Mutating a nanobody against an acyl carrier protein

The target is an acyl carrier protein from Streptomycetaceae: MTEQQLTAYLVEFIADILDLPPGEVGTDVPLEYLGVDSATALVLVTCLSEYLRREVRPVEVFDHPSVQELAEHLAGPVSEGAGAA

The starting nanobody, numbered sequentially rather than by an antibody scheme, is: QVQLVESGGGSVQAGGSLRLSCAASGSTDNIVVMGWFRQAPGKEREGVAALIPLIGKPYYANSVKGRFTVSLDNAKNTVYLQMNSLKPEDTALYYCAAKEKYTHDKLLSENYDYWGQGTQVTVSA

Predicted structure:
């Protein structure tokens, strides 16, 4: 997954859930400021796990709390345990 | 494996109300969206309403906005479709459906993994 693909996915998800035009989803704004609450973050984590076919945990969203930071994190080096052997 | 069982269909005069129920059972933890679809004779199946159960976010087809309400009873794993101000054009076989994937279009039938057998709704003039 590229950072661009993940950014588009996150923008589309947030715009849909919060009834915003996609252009109004700031990628450098904290997700909480956009209106993403803890229940919405859990839906996001579940959906990201299915999309990426690997476990994404809530702590990853809390530690990377904007679209830009989260997309950069998720697009970064994947777990070495999944593919290294 | 998810099983969906619809109930609550029947016949009603125009202007009347019906409430459909969809009981979900099995491995429901991965379901992201529950939806209601309908198919009238000679027509394609169309999306009516959908719900993201975890957050209660509803979606509606334009033809039913303001008349139909989708809701969830978490304790019973049951999704409801309250249909008010029914019209003869609402006559159709109504299906409950569920999917494990997030997609932009909640009302596209091709995106749903699990389907009930349907319940008939008939609205007479």
């Amino acid at each position: 997954m590229t950072e661009q693909q993940l950014t588009a996915y996150l923008v589309e998800f947030i715009a849909d859930i919060l009834d915003l035009p996609p252009g109004e989803v700031g990628t450098d704004v904290p997700l909480e400021y956009l209106g993403v609450d803890s229940a919405t973050a859990l839906v996001l984590v579940t959906c990201l796990s299915e999309y990426l076919r690997r476990e994404v945990r809530p702590v990853e969203v809390f530690d990377h709390p904007s679209v830009q930071e989260l997309a950069e994190h998720l697009a970064g080096p994947v777990s070495e345990g999944a593919g290294a052997a | 494996q998810v099983q969906l069982v619809e109930s609550g269909g029947g016949s009603v005069q125009a202007g009347g109300s019906l409430r459909l129920s969809c009981a979900a059972s099995g491995s429901t933890d991965n379901i992201v969206v529950m939806g209601w679809f309908r198919q009238a004779p000679g027509k394609e199946r169309e999306g009516v309403a959908a719900l993201i159960p975890l957050i209660g976010k509803p979606y509606y087809a334009n033809s039913v906005k303001g008349r139909f309400t989708v809701s969830l009873d978490n304790a019973k794993n049951t999704v409801y479709l309250q249909m008010n101000s029914l019209k003869p054009e609402d006559t159709a076989l109504y299906y409950c459906a569920a999917k494990e994937k997030y997609t932009h279009d909640k009302l596209l039938s091709e995106n749903y993994d699990y389907w009930g057998q349907g319940t008939q709704v008939t609205v007479s003039a």

All structures and binding effects here are inferred by computation rather than observed.

With Y102P, does the binder become less sticky toward the target? Yes, far less, by prediction. In the parent sequence, meaning the best design so far, Tyr102 of CDR3 lies against the target's Phe13 and Cys47 and hydrogen bonds to its Asp16. Proline has neither a broad aromatic face nor a hydrogen bond donor, and it constrains the backbone. The variant cannot be placed reliably on the target.

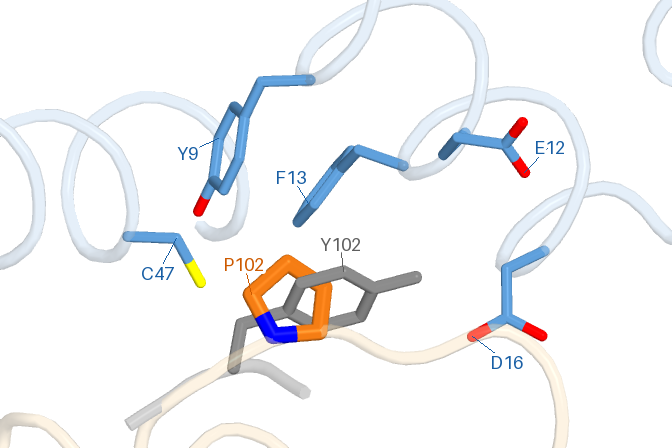
Y102P near the target's Tyr9, Glu12, Phe13, Asp16 and Cys47, with the old side chain gray, the new one orange and target residues blue. Only one of the repeated predictions is pictured each time, with dashes for its possible hydrogen bonds; some don't hold up in repeat predictions, and the text doesn't count them.

Is the nanobody a worse binder than the parent sequence after K106R? Yes, it is predicted to bind worse. Lys106 in CDR3 forms a salt bridge with the target's Asp16. Arginine keeps the charge, yet no dependable complex emerges. Perhaps its wider, flat tip fits poorly among the other side chains gathered around Asp16.

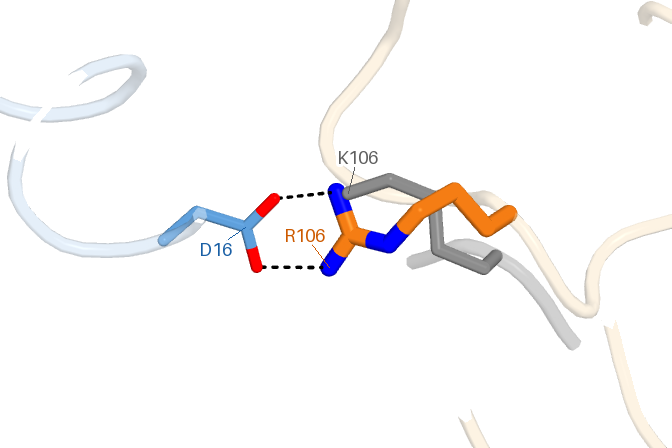
K106R beside the target's Asp16.

Does L54Q cost us anything in binding? No, it brings a predicted gain, and the mutation joins the parent sequence. Leu54 in CDR2 rests on the target's Leu42 and Val43. Glutamine keeps only Val43, and the binder's Ile52 loses its own contact with that valine. A polar side chain may suit a partly exposed position, but the contacts do not explain the gain.

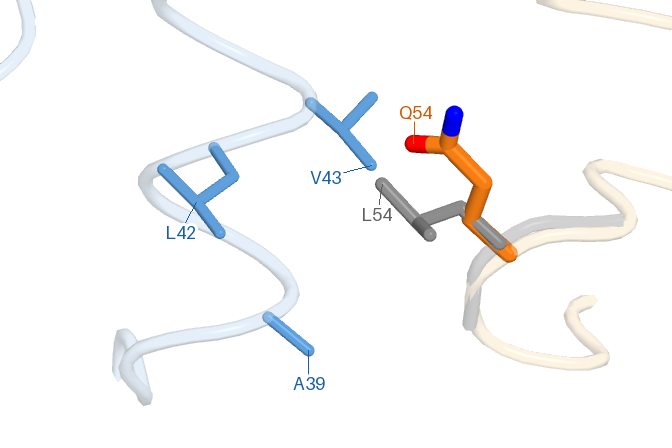
L54Q with the target's Ala39, Leu42 and Val43.

Is the joint effect of K99V and E100R on affinity positive, negative or null? It is computed to be positive, and both are carried forward. In CDR3, position 99 has no lasting target contact as lysine or valine, and position 100 only grazes the target's Glu50 as glutamate or arginine. The pair makes the binder more positive, which might suit this acidic target, or it may settle the loop. Neither mutation can be credited alone.

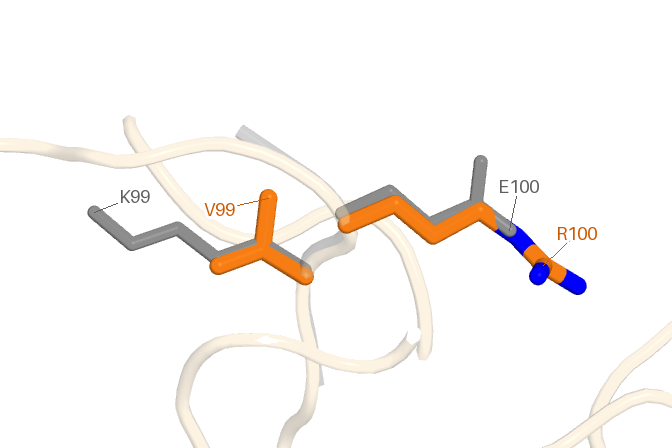
K99V and E100R, with no target residue close enough to draw.

Would you expect Y59R to improve, impair or maintain binding? It likely impairs it severely. Tyr59 in CDR2 lies against the target's Asp16 and hydrogen bonds to it. Arginine looks attractive, forming salt bridges with Asp16 and Asp19 and a hydrogen bond to the Asp16 backbone. But the ring's packing is gone, and the binder's Tyr102 loses a contact with the target's Tyr9. Added charge pairs apparently cannot replace the fit of the tyrosine.

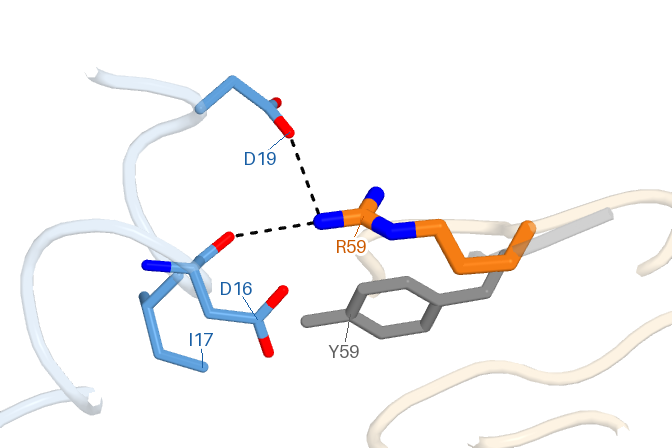
Y59R with the target's Asp16, Ile17 and Asp19.

Does V33T make the binder less sticky? No, it is predicted to become stickier, so Thr33 enters the parent sequence. This CDR1 position makes no sustained contact with the target before or after. Threonine has nearly the shape of valine, with a hydroxyl in place of a methyl, so any benefit is probably indirect, perhaps through support of the binding loops.

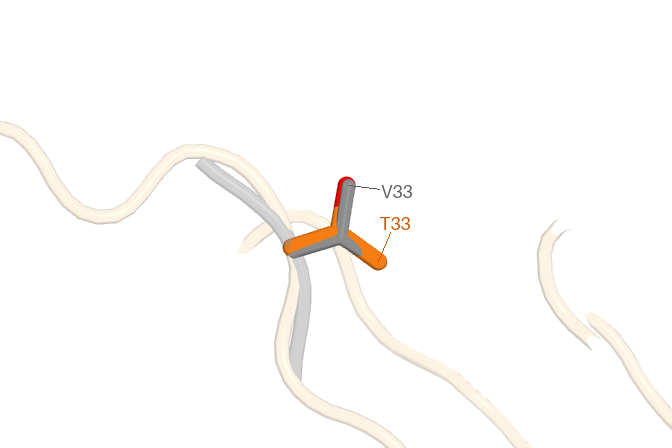
V33T, with no target residue near enough to be shown.

After Y102T, do we have a worse binder than the parent sequence? Yes, a far worse one in the prediction. By now Tyr102 touches the target's Tyr9, Glu12, Phe13, Asp16 and Cys47, spanning two helical stretches, and still hydrogen bonds to Asp16. With threonine, no trustworthy binding arrangement is found. It has a hydroxyl, but presumably lacks the reach and surface to fill this site.

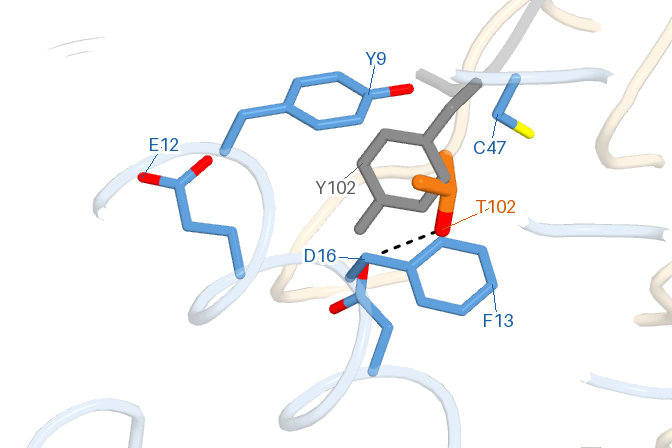
Y102T among the target's Tyr9, Glu12, Phe13, Asp16 and Cys47.

Is there a cost in binding to Y59F? Yes, the predicted loss is large. Phenylalanine keeps the ring that lies against the target's Asp16 and removes only the hydroxyl that can hydrogen bond to it, yet the binder's placement becomes uncertain. Together with the arginine trial, this suggests that position 59 needs both ring and hydroxyl.

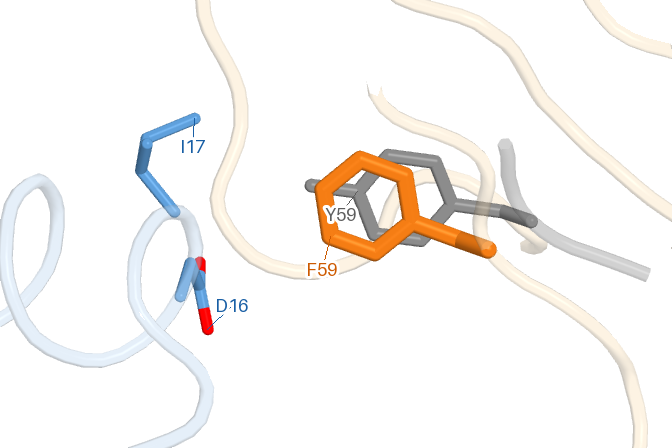
Y59F near the target's Asp16 and Ile17.

What is the effect of V32P on affinity: positive, negative or null? Strongly negative, as computed. Val32 in CDR1 sits against the target's Cys47, and so does proline. Elsewhere, though, the binder's Tyr102 loses contact with the target's Glu12. Proline restricts the backbone and removes its amide hydrogen, so it may reshape CDR1 and disturb the neighboring CDR3.

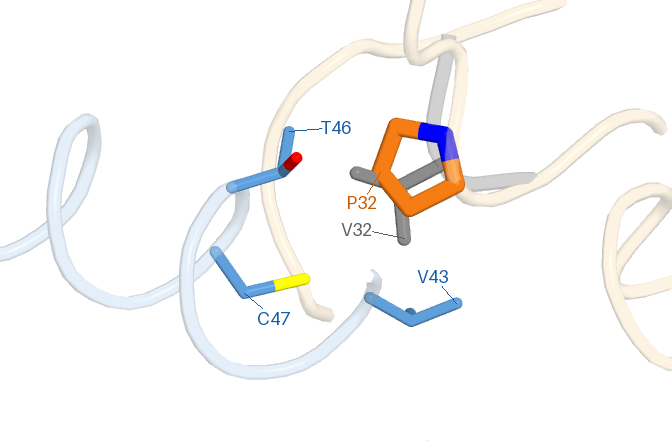
V32P facing the target's Val43, Thr46 and Cys47.

Is Y59K likely to improve, impair or maintain binding? It likely impairs it, by a wide margin. Lysine could in principle pair with the target's Asp16, but the tyrosine's packing and hydrogen bond give way to no reliable complex at all. As with arginine, a flexible positive side chain seems a poor substitute for a rigid ring that holds a hydroxyl in place.

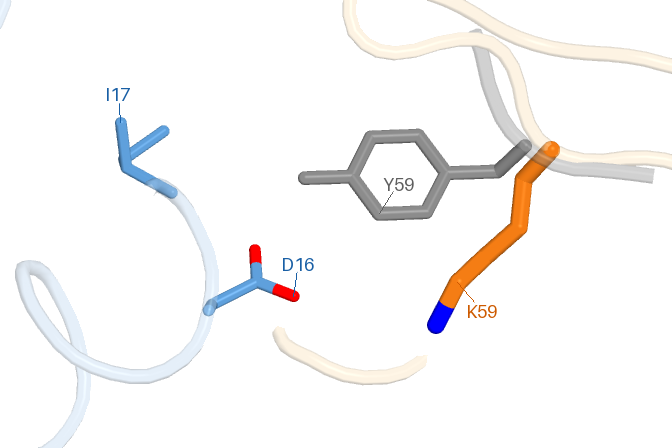
Y59K beside the target's Asp16 and Ile17.

With Q54A, does the binder lose stickiness? No, it is predicted to be about equally sticky, and the parent sequence keeps Gln54. Glutamine lies against the target's Val43, whereas alanine hardly reaches it. That contact therefore seems to matter little, and the earlier gain may owe more to removing leucine than to adding glutamine.

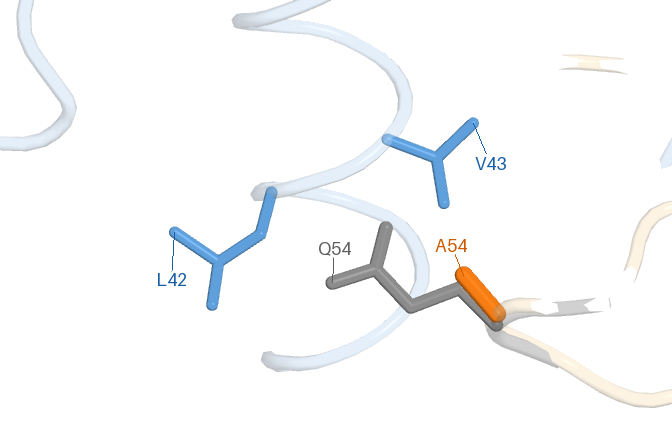
Q54A with the target's Leu42 and Val43.

Does V32I leave us with a worse binder than the parent sequence? No, predicted binding is about the same, and Val32 stays. Isoleucine keeps the contact with the target's Cys47 and extends to Thr46. Like valine, it is branched and hydrophobic and spares the backbone the constraints of proline. There appears to be room for an extra carbon, but no reward for it.

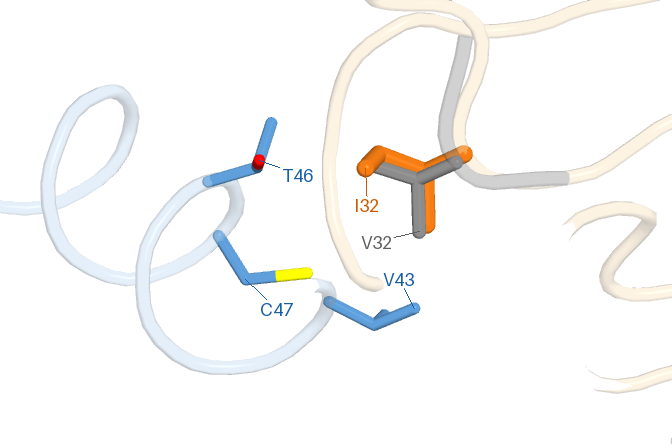
V32I alongside the target's Val43, Thr46 and Cys47.

Do we give up any binding with K101R? No, modelled binding holds about level, and Lys101 is retained. In the current parent sequence this CDR3 lysine only brushes the target's Glu50, and arginine does likewise. Both are long and positive, so either may supply a loose attraction to the acidic surface.

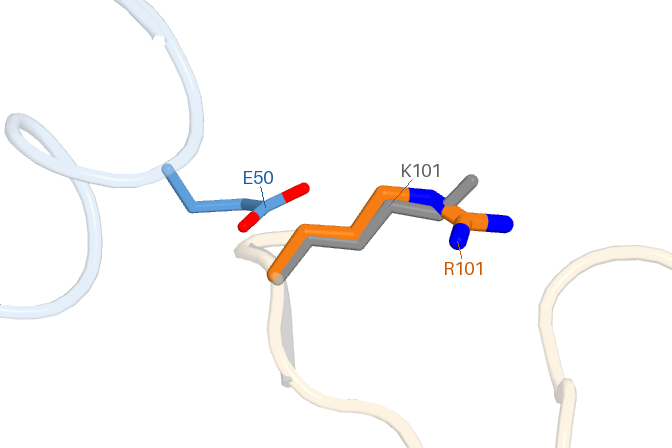
K101R near the target's Glu50.

Is the effect of I55L on affinity positive, negative or null? Essentially null in the prediction, so Ile55 remains. This CDR2 residue nestles against the target's Ile17 and Ala39, and leucine keeps both contacts while adding Val43. This nonpolar patch seems to accept either branching pattern, and the added contact brings no clear benefit.

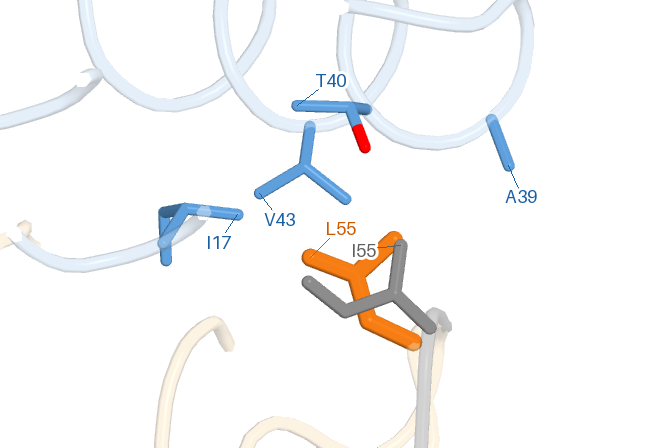
I55L among the target's Ile17, Ala39, Thr40 and Val43.

Would you estimate that K101S and Y102W together improve, impair or maintain binding? They likely maintain it, and neither is adopted. Serine, like lysine, scarcely meets the target's Glu50. Tryptophan reproduces the tyrosine's contacts with Tyr9, Glu12, Phe13, Asp16 and Cys47, including the hydrogen bond to Asp16. It offers what proline and threonine could not, a large aromatic surface that carries a donor.

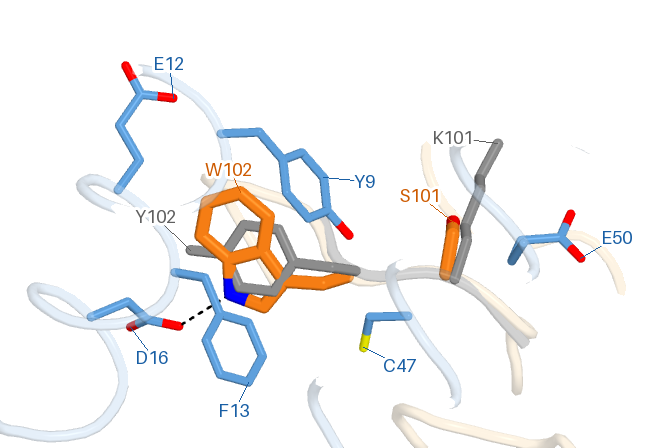
K101S and Y102W with the target's Tyr9, Glu12, Phe13, Asp16, Cys47 and Glu50.

With K101S alone, does the binder become less sticky? Yes, it is predicted to be far less sticky. The contact with the target's Glu50 is marginal before and after, so direct contacts do not account for this, though the lost positive charge might. The comparison suggests that Trp102 compensated for the serine in the previous trial, although Y102W by itself is untested.

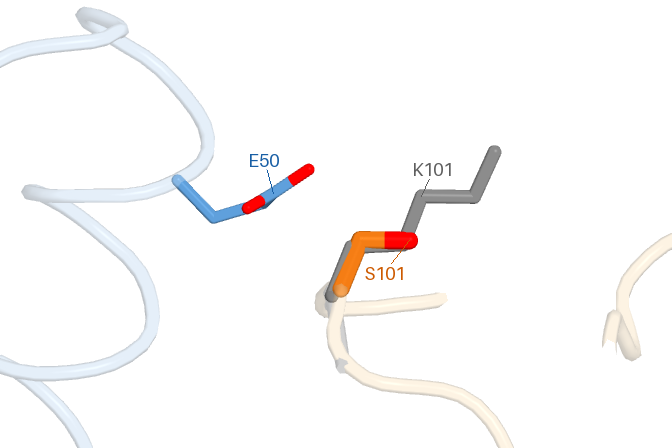
K101S next to the target's Glu50.

Is the binder worse than the parent sequence after K101I? Yes, its computed binding is much worse. Isoleucine also just skims the target's Glu50, and the binder's His104 loses its hydrogen bond to the target's Glu12. With Tyr102 in place, both neutral replacements at position 101 fare badly while arginine holds, which points to a role for positive charge or for a long side chain that supports the loop.

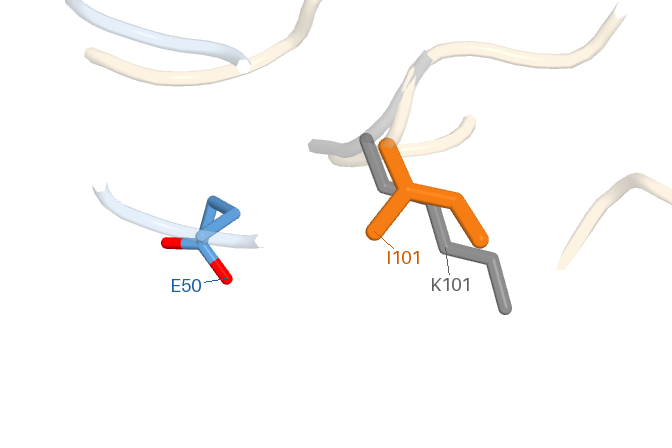
K101I beside the target's Glu50.

The best design overall carries V33T, L54Q, K99V and E100R. It is predicted to bind far better than the starting nanobody, with a confidently modelled interface, and its sequence is: QVQLVESGGGSVQAGGSLRLSCAASGSTDNIVTMGWFRQAPGKEREGVAALIPQIGKPYYANSVKGRFTVSLDNAKNTVYLQMNSLKPEDTALYYCAAVRKYTHDKLLSENYDYWGQGTQVTVSA

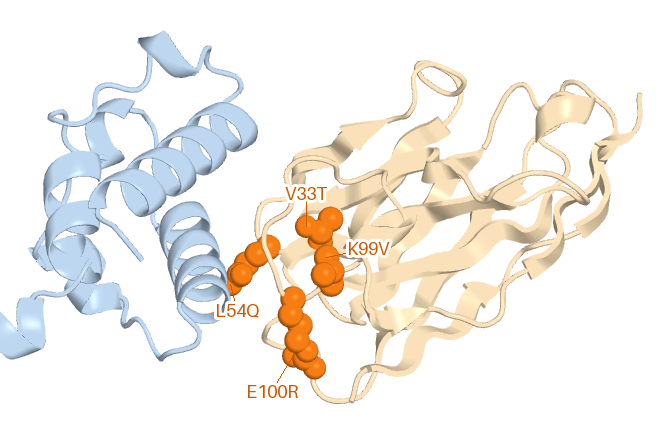
The whole final complex, with the target pale blue, the binder pale orange and side chains that differ from the start as orange spheres.

So what does this target want from a binder? The predictions favor a large aromatic residue with a hydrogen bond donor at binder position 102, covering the target's Tyr9, Glu12, Phe13, Asp16 and Cys47. They favor Tyr59 and Lys106 as further partners for Asp16. The binder's His104 hydrogen bonds to the target's Glu12, and its Lys57 pairs with Asp19 in a target loop, though neither binder position is varied here.

Around this core, the predictions favor branched hydrophobic residues at binder position 32, against the target's Cys47, and at 55, against Ile17 and Ala39. They prefer glutamine or alanine to leucine at 54, and lysine or arginine at 101. Thr33 and the pair of Val99 and Arg100 help with little or no direct contact. They disfavor proline at 32, proline or threonine at 102, arginine at 106, a neutral residue at 101 beside Tyr102, and every tested replacement of Tyr59, even one that adds salt bridges.